Designing a minibinder against a DNA binding domain-containing protein from Mycoplasmopsis arginini

Target sequence: MEGGVKLKIDNVIIEASLTEFKVDLETEKPAHWLKTLVAFANSNGGSMYFGVNNNAELIGLKNAQDIAEKITDFIDKRITPSLPYELIPYSKDKLDCIEIKVSKGNATPYYYFHEKTREVYVRKGSSTVLATNQEIVNLVLRGANLTYDRVVTNIKQTEKSFTVFEATWYDRTHTKFTKEDYISLGLSNDKDF

Starting binder sequence: MDERIKFAARIAARLSRGLTPEEREFLFGLVLVYAERFGIEEAEKDIDENYEEILKKIKERFQ

Structure prediction before any mutation:
Amino acid sequence: MEGGVKLKIDNVIIEASLTEFKVDLETEKPAHWLKTLVAFANSNGGSMYFGVNNNAELIGLKNAQDIAEKITDFIDKRITPSLPYELIPYSKDKLDCIEIKVSKGNATPYYYFHEKTREVYVRKGSSTVLATNQEIVNLVLRGANLTYDRVVTNIKQTEKSFTVFEATWYDRTHTKFTKEDYISLGLSNDKDF
Amino acid sequence: MDERIKFAARIAARLSRGLTPEEREFLFGLVLVYAERFGIEEAEKDIDENYEEILKKIKERFQ
Repeated sequence: MEGGVKLKIDNVIIEASLTEFKVDLETEKPAHWLKTLVAFANSNGGSMYFGVNNNAELIGLKNAQDIAEKITDFIDKRITPSLPYELIPYSKDKLDCIEIKVSKGNATPYYYFHEKTREVYVRKGSSTVLATNQEIVNLVLRGANLTYDRVVTNIKQTEKSFTVFEATWYDRTHTKFTKEDYISLGLSNDKDF
Repeated sequence: MDERIKFAARIAARLSRGLTPEEREFLFGLVLVYAERFGIEEAEKDIDENYEEILKKIKERFQ
């Protein structure tokens, strides 16, 4: 095969913290690739490519449609909250691959769920690592901050007189926060919220 | 759903001494995120263990 040239994937972000290559989908022990998707969402986003080796050379997938369906099923079952991703098919010279493009998440922290455990992962360089307690606190603060900013913006755009508390309560329950709720919760003052 | 948001309202109200109305509303949302991700029991434990740091970050946010 001296005249043959290994095909490389095009338009890949080279930054190691934003990229992961997999030759095939691991279905027996899927934790590693799922944890990396979690880490991308908690960090700066990134892309995972299936059918591609660690030299960015195309290997191809036998049944990309079947693999895409399995990816979606695993993500739905193992990652919470809803992961911000797209599945993007890629094909070059009849080698079919899949990109999972994960956006930087707005609902941090994201976690990998398995066997009653909830594990938060972050991306550091090319590594997917368990978040420290401090990193989890910071991710909760970031998610809370982005949620708060979204609610404030929505109140301004609709010009409603809702407080952030009232808007958040309605968004989650589809019911208005009432005087009866104050009493039932043992709150001492309507202006607590 | 209902239990987690009720928990967040109770905790935020109880722990909000010395906070402005905006800070209290932020604390409510933060506790709700904790409860939604980790459940009520784990959230209560984590908030208790990290409360001083959480308050510091809230105060920095709203200076």

All structures and binding effects described here are computed, and none has been measured.

Candidate 1. As a result of Phe62His, predicted affinity falls sharply. In the parent, the best design so far, Phe62 of the binder's third helix packs against the target's Tyr148. With histidine, the complex cannot be modelled reliably. The smaller, more polar ring is probably a poor partner for the tyrosine, and the change is dropped.

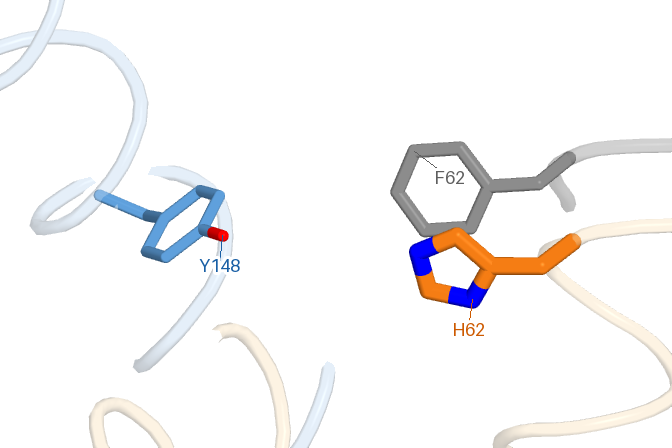
Phe62His beside Tyr148, with the old side chain in gray, the new one in orange and target residues in blue. Throughout, dashed lines are the polar contacts of just the one model drawn; only those that persist from model to model count as bonds in the text.

Candidate 2. Judged against the parent, Glu25Leu confers greatly diminished predicted binding. Glu25, in the second helix, hydrogen bonds to the target's Thr163 and to the backbone of Val164 and Phe165, and also packs against those two residues. Leucine cannot accept hydrogen bonds, which may be why no dependable binding arrangement emerges.

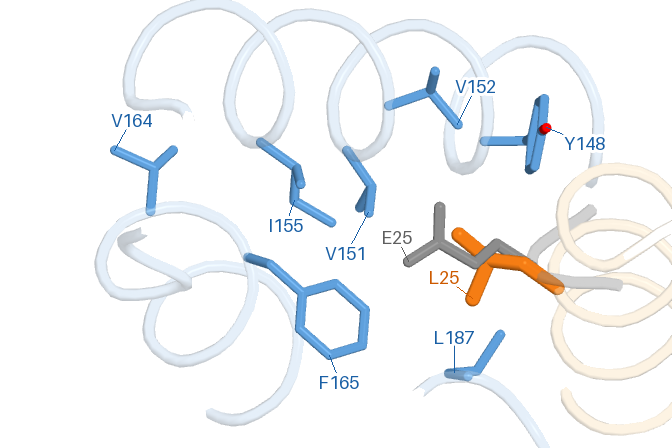
Glu25Leu with target residues including Tyr148, Val151, Val164 and Phe165.

Candidate 3. The Glu36Arg variant's modelled hold on the target is much looser than the parent's. Glu36, in the second helix, forms a salt bridge with the target's Arg172. The variant's placement is uncertain, but reversing the charge would be expected to turn that attraction into repulsion.

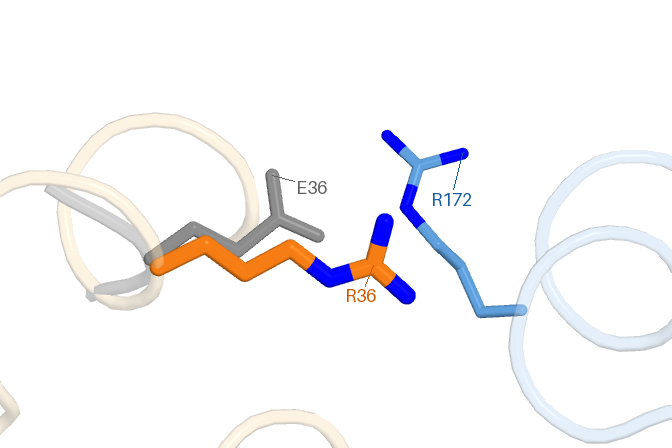
Glu36Arg, laid onto the parent's pose, with the target's Arg172.

Candidate 4. The predicted interface after Gly29Ala is far less stable. Gly29, in the second helix, has no consistent contact with the target, and the alanine variant has no trustworthy pose, so contacts do not explain the result. Alanine usually suits a helix, but near the target's Val164 and Thr168 there may be no room even for a methyl group.

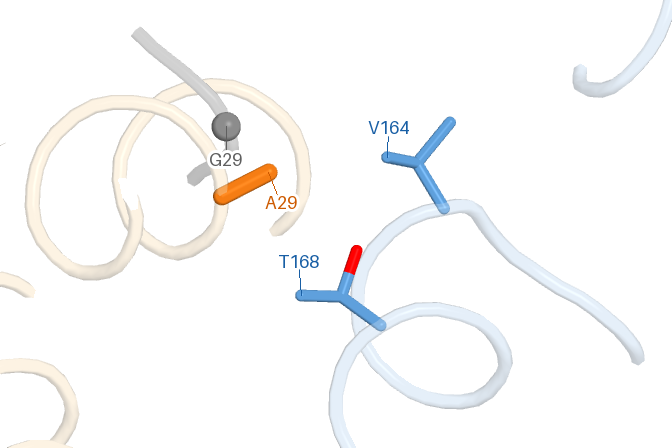
Gly29Ala with the target's Val164 and Thr168.

Candidate 5. With Phe28Gln, computed affinity drops steeply. Phe28 projects from the second helix against the target's Phe165, Thr168 and Phe193, whereas the glutamine variant cannot be positioned with confidence. A flexible polar amide is presumably a poor substitute for a flat hydrophobic ring in this largely aromatic patch.

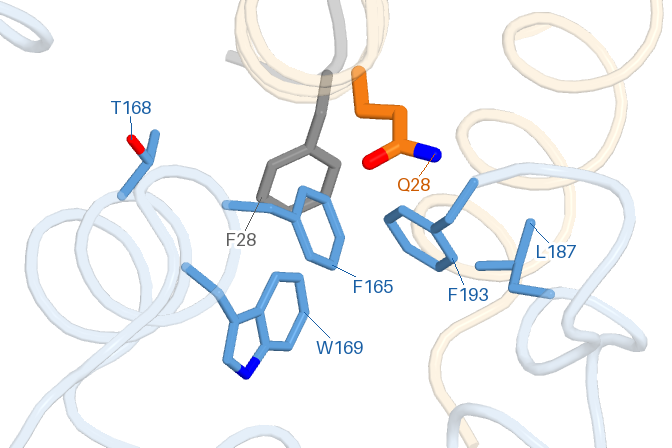
Phe28Gln with target residues including Phe165, Thr168 and Phe193.

Candidate 6. Compared with the parent, Arg10Ile is predicted to bind much more weakly. Arg10, in the first helix, lies against the target's Leu185, and the model finds no convincing complex once it is replaced. Isoleucine might seem a natural partner for leucine, so that contact alone does not explain the loss. Arginine's reach or its charge may matter.

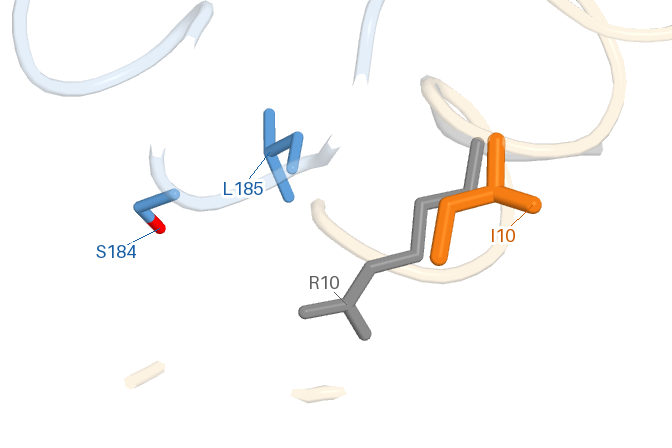
Arg10Ile, laid onto the parent's pose, with the target's Ser184 and Leu185.

Candidate 7. Glu53Lys leaves the binder with a far looser predicted hold. Glu53, in the third helix, hydrogen bonds to the target's Gln134, while the lysine variant has no well-defined place on the target. Losing a hydrogen bond acceptor and reversing the charge could each contribute. The starting design remains the parent.

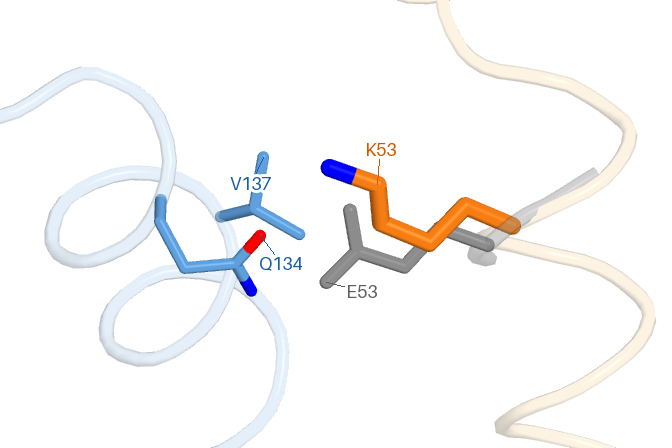
Glu53Lys, laid onto the parent's pose, with the target's Gln134 and Val137.

Candidate 8. The interface after Arg61Lys is plausibly more stable in the model. Arg61, in the third helix, hydrogen bonds to and packs against the target's Asn145 and forms a salt bridge with Asp149. Lysine keeps all of this and adds packing against Tyr148, suggesting that its slimmer chain fits better while still delivering the charge. The gain comes despite losses elsewhere: the binder's Ile5 leaves Thr173, Ala9 leaves Phe165, and Phe38 gives up a backbone hydrogen bond to Arg118. This candidate becomes the parent.

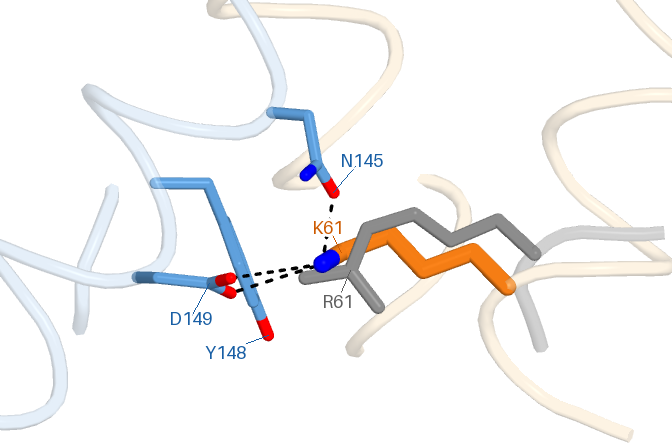
Arg61Lys with the target's Asn145, Tyr148 and Asp149.

Candidate 9. As a result of Glu25Leu, now made alongside Lys61, predicted affinity decreases greatly. In this parent, Glu25 hydrogen bonds to the backbone of the target's Val164 and packs against Val164 and Phe165. Leucine again yields no reliable complex, which suggests that hydrophobic bulk cannot replace the polar anchor.

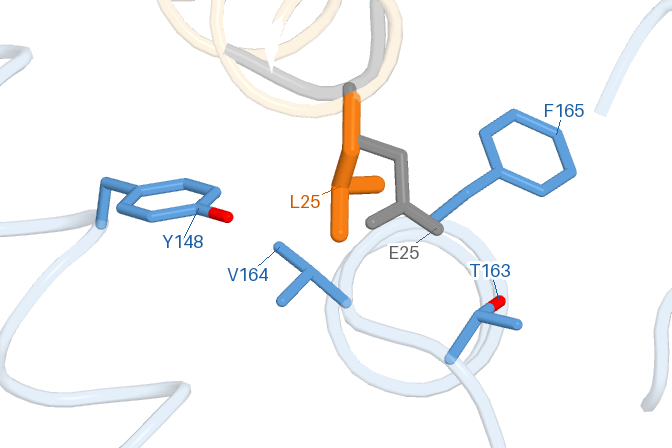
Glu25Leu, laid onto the parent's pose, with the target's Tyr148, Thr163, Val164 and Phe165.

Candidate 10. Judged against the Lys61 parent, Glu36Arg confers severely diminished computed binding. The change again removes the salt bridge to the target's Arg172 and leaves the pose unresolved. Like charges facing each other remain the likely cause.

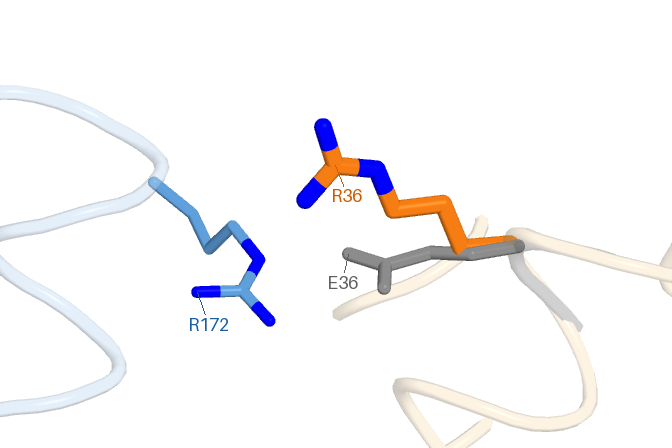
Glu36Arg, overlaid on the parent's pose, beside the target's Arg172.

Candidate 11. The Leu30Val variant's predicted hold on the target is firmer than the parent's. Leu30, in the second helix, packs against the target's Val140, Leu141 and Ala144, and valine keeps only Leu141 and Ala144. Elsewhere, the binder's Ala9 regains Phe165, Asn50 forms a hydrogen bond to Asn133, and Glu53 packs against Val137. A shorter side chain may let the surrounding helices settle more snugly. Val30 is carried forward with Lys61 as the new parent.

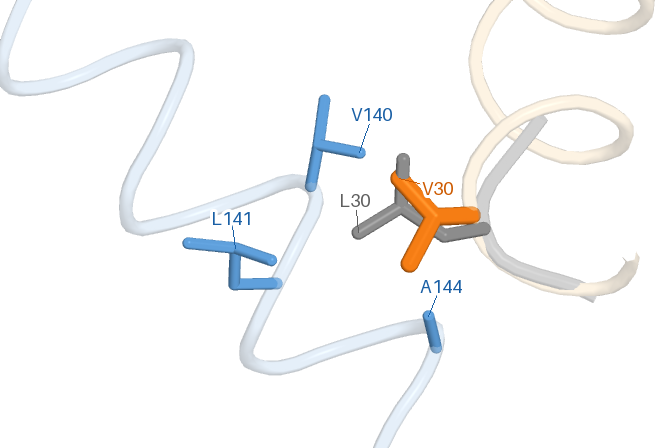
Leu30Val with the target's Val140, Leu141 and Ala144.

Candidate 12. After Phe28Leu, the modelled interface is much less stable. Of phenylalanine's partners on the target, leucine keeps Phe165 but loses Thr168 and Phe193. The binder's Ile5, Ala9 and Val30 also lose packing, and although Glu53 gains some against Gln134, the binder's Arg37 comes close to the like-charged Arg172 of the target. Hydrophobic character alone seems insufficient at position 28 without the breadth of a ring.

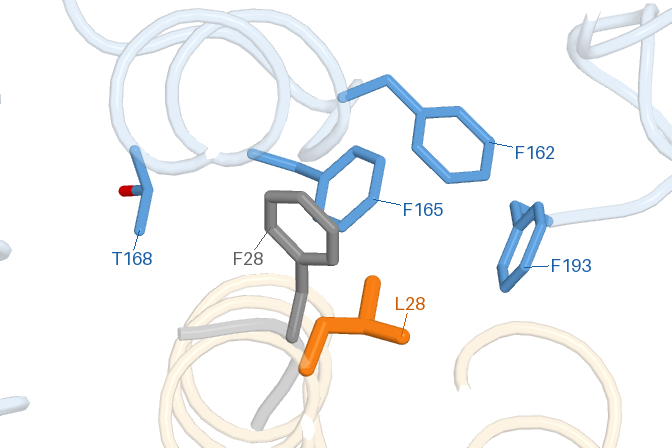
Phe28Leu with the target's Phe162, Phe165, Thr168 and Phe193.

Candidate 13. Phe28Trp lowers predicted affinity. Tryptophan still packs against the target's Phe165 and Thr168 but misses Phe193, and new packing between the binder's Glu25 and Thr163 does not compensate. The penalty is milder than with glutamine or leucine, so the patch appears to favor an aromatic ring, preferably one of phenylalanine's size.

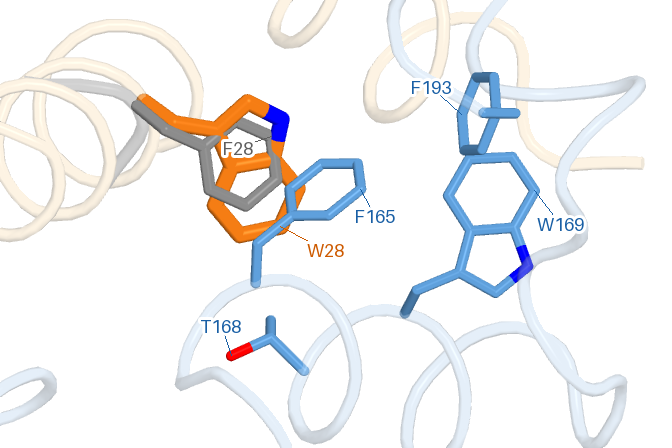
Phe28Trp with the target's Phe165, Thr168, Trp169 and Phe193.

Candidate 14. Relative to the parent, Glu25Ile confers weaker predicted binding. The glutamate's hydrogen bonds to the target's Thr163, Val164 and Phe165 disappear, the binder shifts, and isoleucine packs against Tyr148 and Val151 instead. The binder's Phe26 picks up Leu141, but Ile5 leaves Arg172, Phe28 leaves Phe193, and Lys61 loses its packing against Asn145. Together with the leucine results, this suggests that Glu25 helps keep the binder in register.

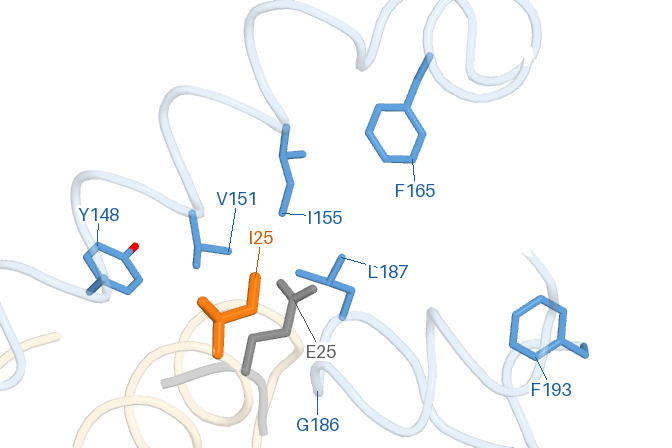
Glu25Ile with target residues including Tyr148, Val151 and Phe165.

Candidate 15. The Ile5Leu variant's computed hold is about as firm as the parent's. Ile5, in the first helix, packs against the target's Trp169 and Arg172, whereas leucine makes no lasting contact. The binder's Phe28 also loses Phe193, and Glu53 loses Gln134 and Val137. The contacts do not explain why so little changes, and they caution against blaming other outcomes on any one of these losses. The parent keeps Ile5.

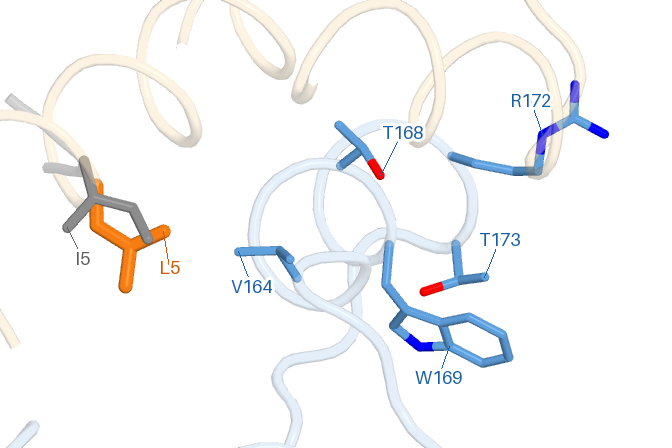
Ile5Leu with target residues including Trp169, Arg172 and Thr173.

Candidate 16. The interface after Lys61Asn is predicted to be far less stable. Asparagine only grazes the target's Asn145, giving up lysine's hydrogen bond there, its packing against Tyr148 and its salt bridge with Asp149. The binder's Lys57 gains a hydrogen bond to Asn138, but Val30, Asn50 and Glu53 each lose contact. Since arginine and lysine both reach Asp149, this position probably needs length and positive charge.

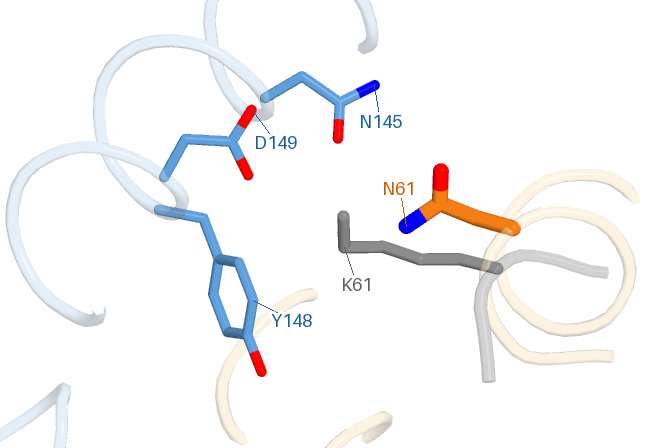
Lys61Asn with the target's Asn145, Tyr148 and Asp149.

Candidate 17. With Ile54Leu, predicted affinity roughly holds. Either side chain packs from the third helix against the target's Leu141. The binder's Lys6 gains Trp169, while Val30 loses Leu141 and Glu53 loses Val137. The position seems to tolerate either branching pattern, and the parent keeps Ile54.

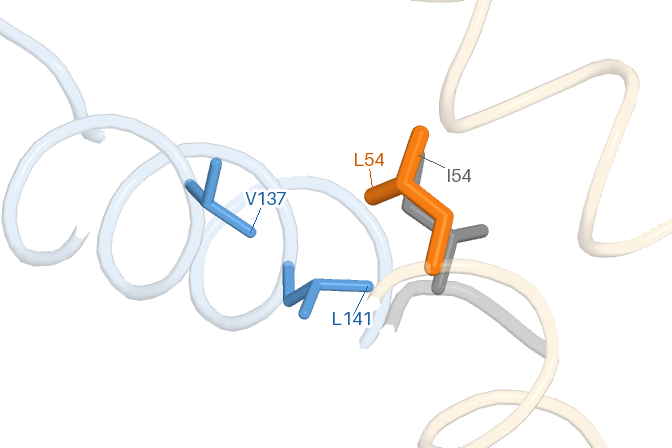
Ile54Leu with the target's Val137 and Leu141.

Candidate 18. Judged against the parent, Glu36Gln confers greatly diminished modelled binding. Glutamine has nearly the shape of glutamate but no charge, and the salt bridge to the target's Arg172 gives way to no stable contact. The binder's Phe38 regains its backbone hydrogen bond to Arg118 and Glu53 packs against Gln134, but Lys6 leaves Leu185, Phe28 leaves Phe193, and Val30 leaves Ala144. With both neutral and positive replacements faring badly, the negative charge itself appears to matter.

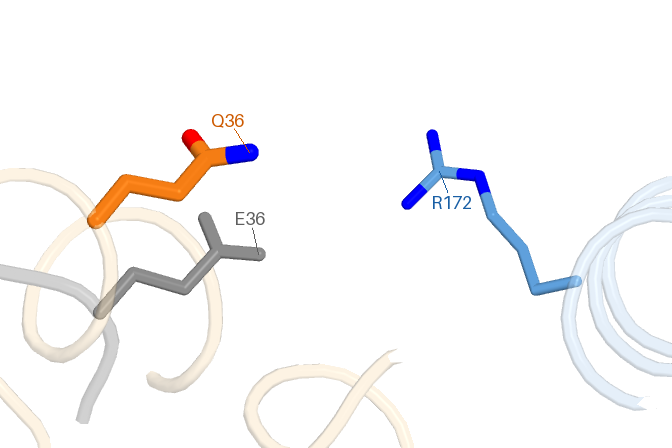
Glu36Gln with the target's Arg172.

The best design overall is candidate 11, which carries Leu30Val + Arg61Lys. It is predicted to bind far better than the starting design, and its interface is modelled with confidence.

Final binder sequence: MDERIKFAARIAARLSRGLTPEEREFLFGVVLVYAERFGIEEAEKDIDENYEEILKKIKEKFQ

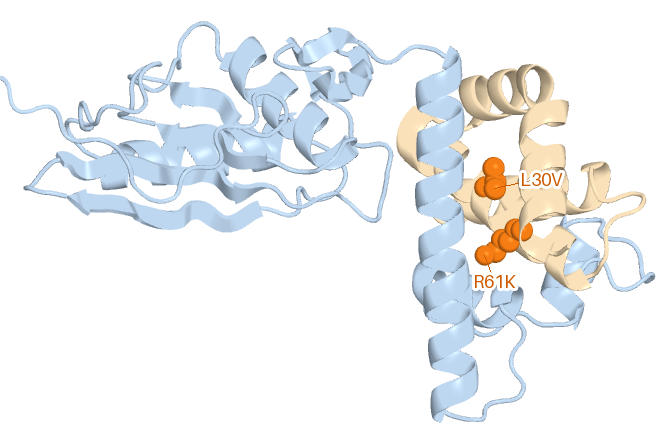
The final complex, with the target in pale blue, the binder in pale orange and the side chains changed by Leu30Val + Arg61Lys as orange spheres.

The predictions favor a binder whose second helix carries the center of the interface. They call for glutamate at position 25 to hydrogen bond with the target's Thr163 to Phe165 segment, phenylalanine at 28 against Phe165, Thr168 and Phe193, and a negative charge at 36 opposite Arg172. Small residues are favored in between, with glycine at 29 and valine at 30 against Leu141 and Ala144. The binder's Phe26, Arg37 and Phe38 also make broad contact, but their importance is untested.

In the third helix, the predictions favor lysine at 61 to span the target's Asn145, Tyr148 and Asp149, phenylalanine at 62 against Tyr148, and glutamate at 53 by Gln134. In the first helix, they favor keeping Arg10 against Leu185. Binder positions 5 and 54 accept either isoleucine or leucine. The changes predicted to be worth avoiding are hydrophobic replacements for Glu25 or Arg10, loss or reversal of the charge at 36, lysine at 53, added bulk at 29, a smaller, larger or polar side chain at 28, a short neutral one at 61, and a polar ring at 62.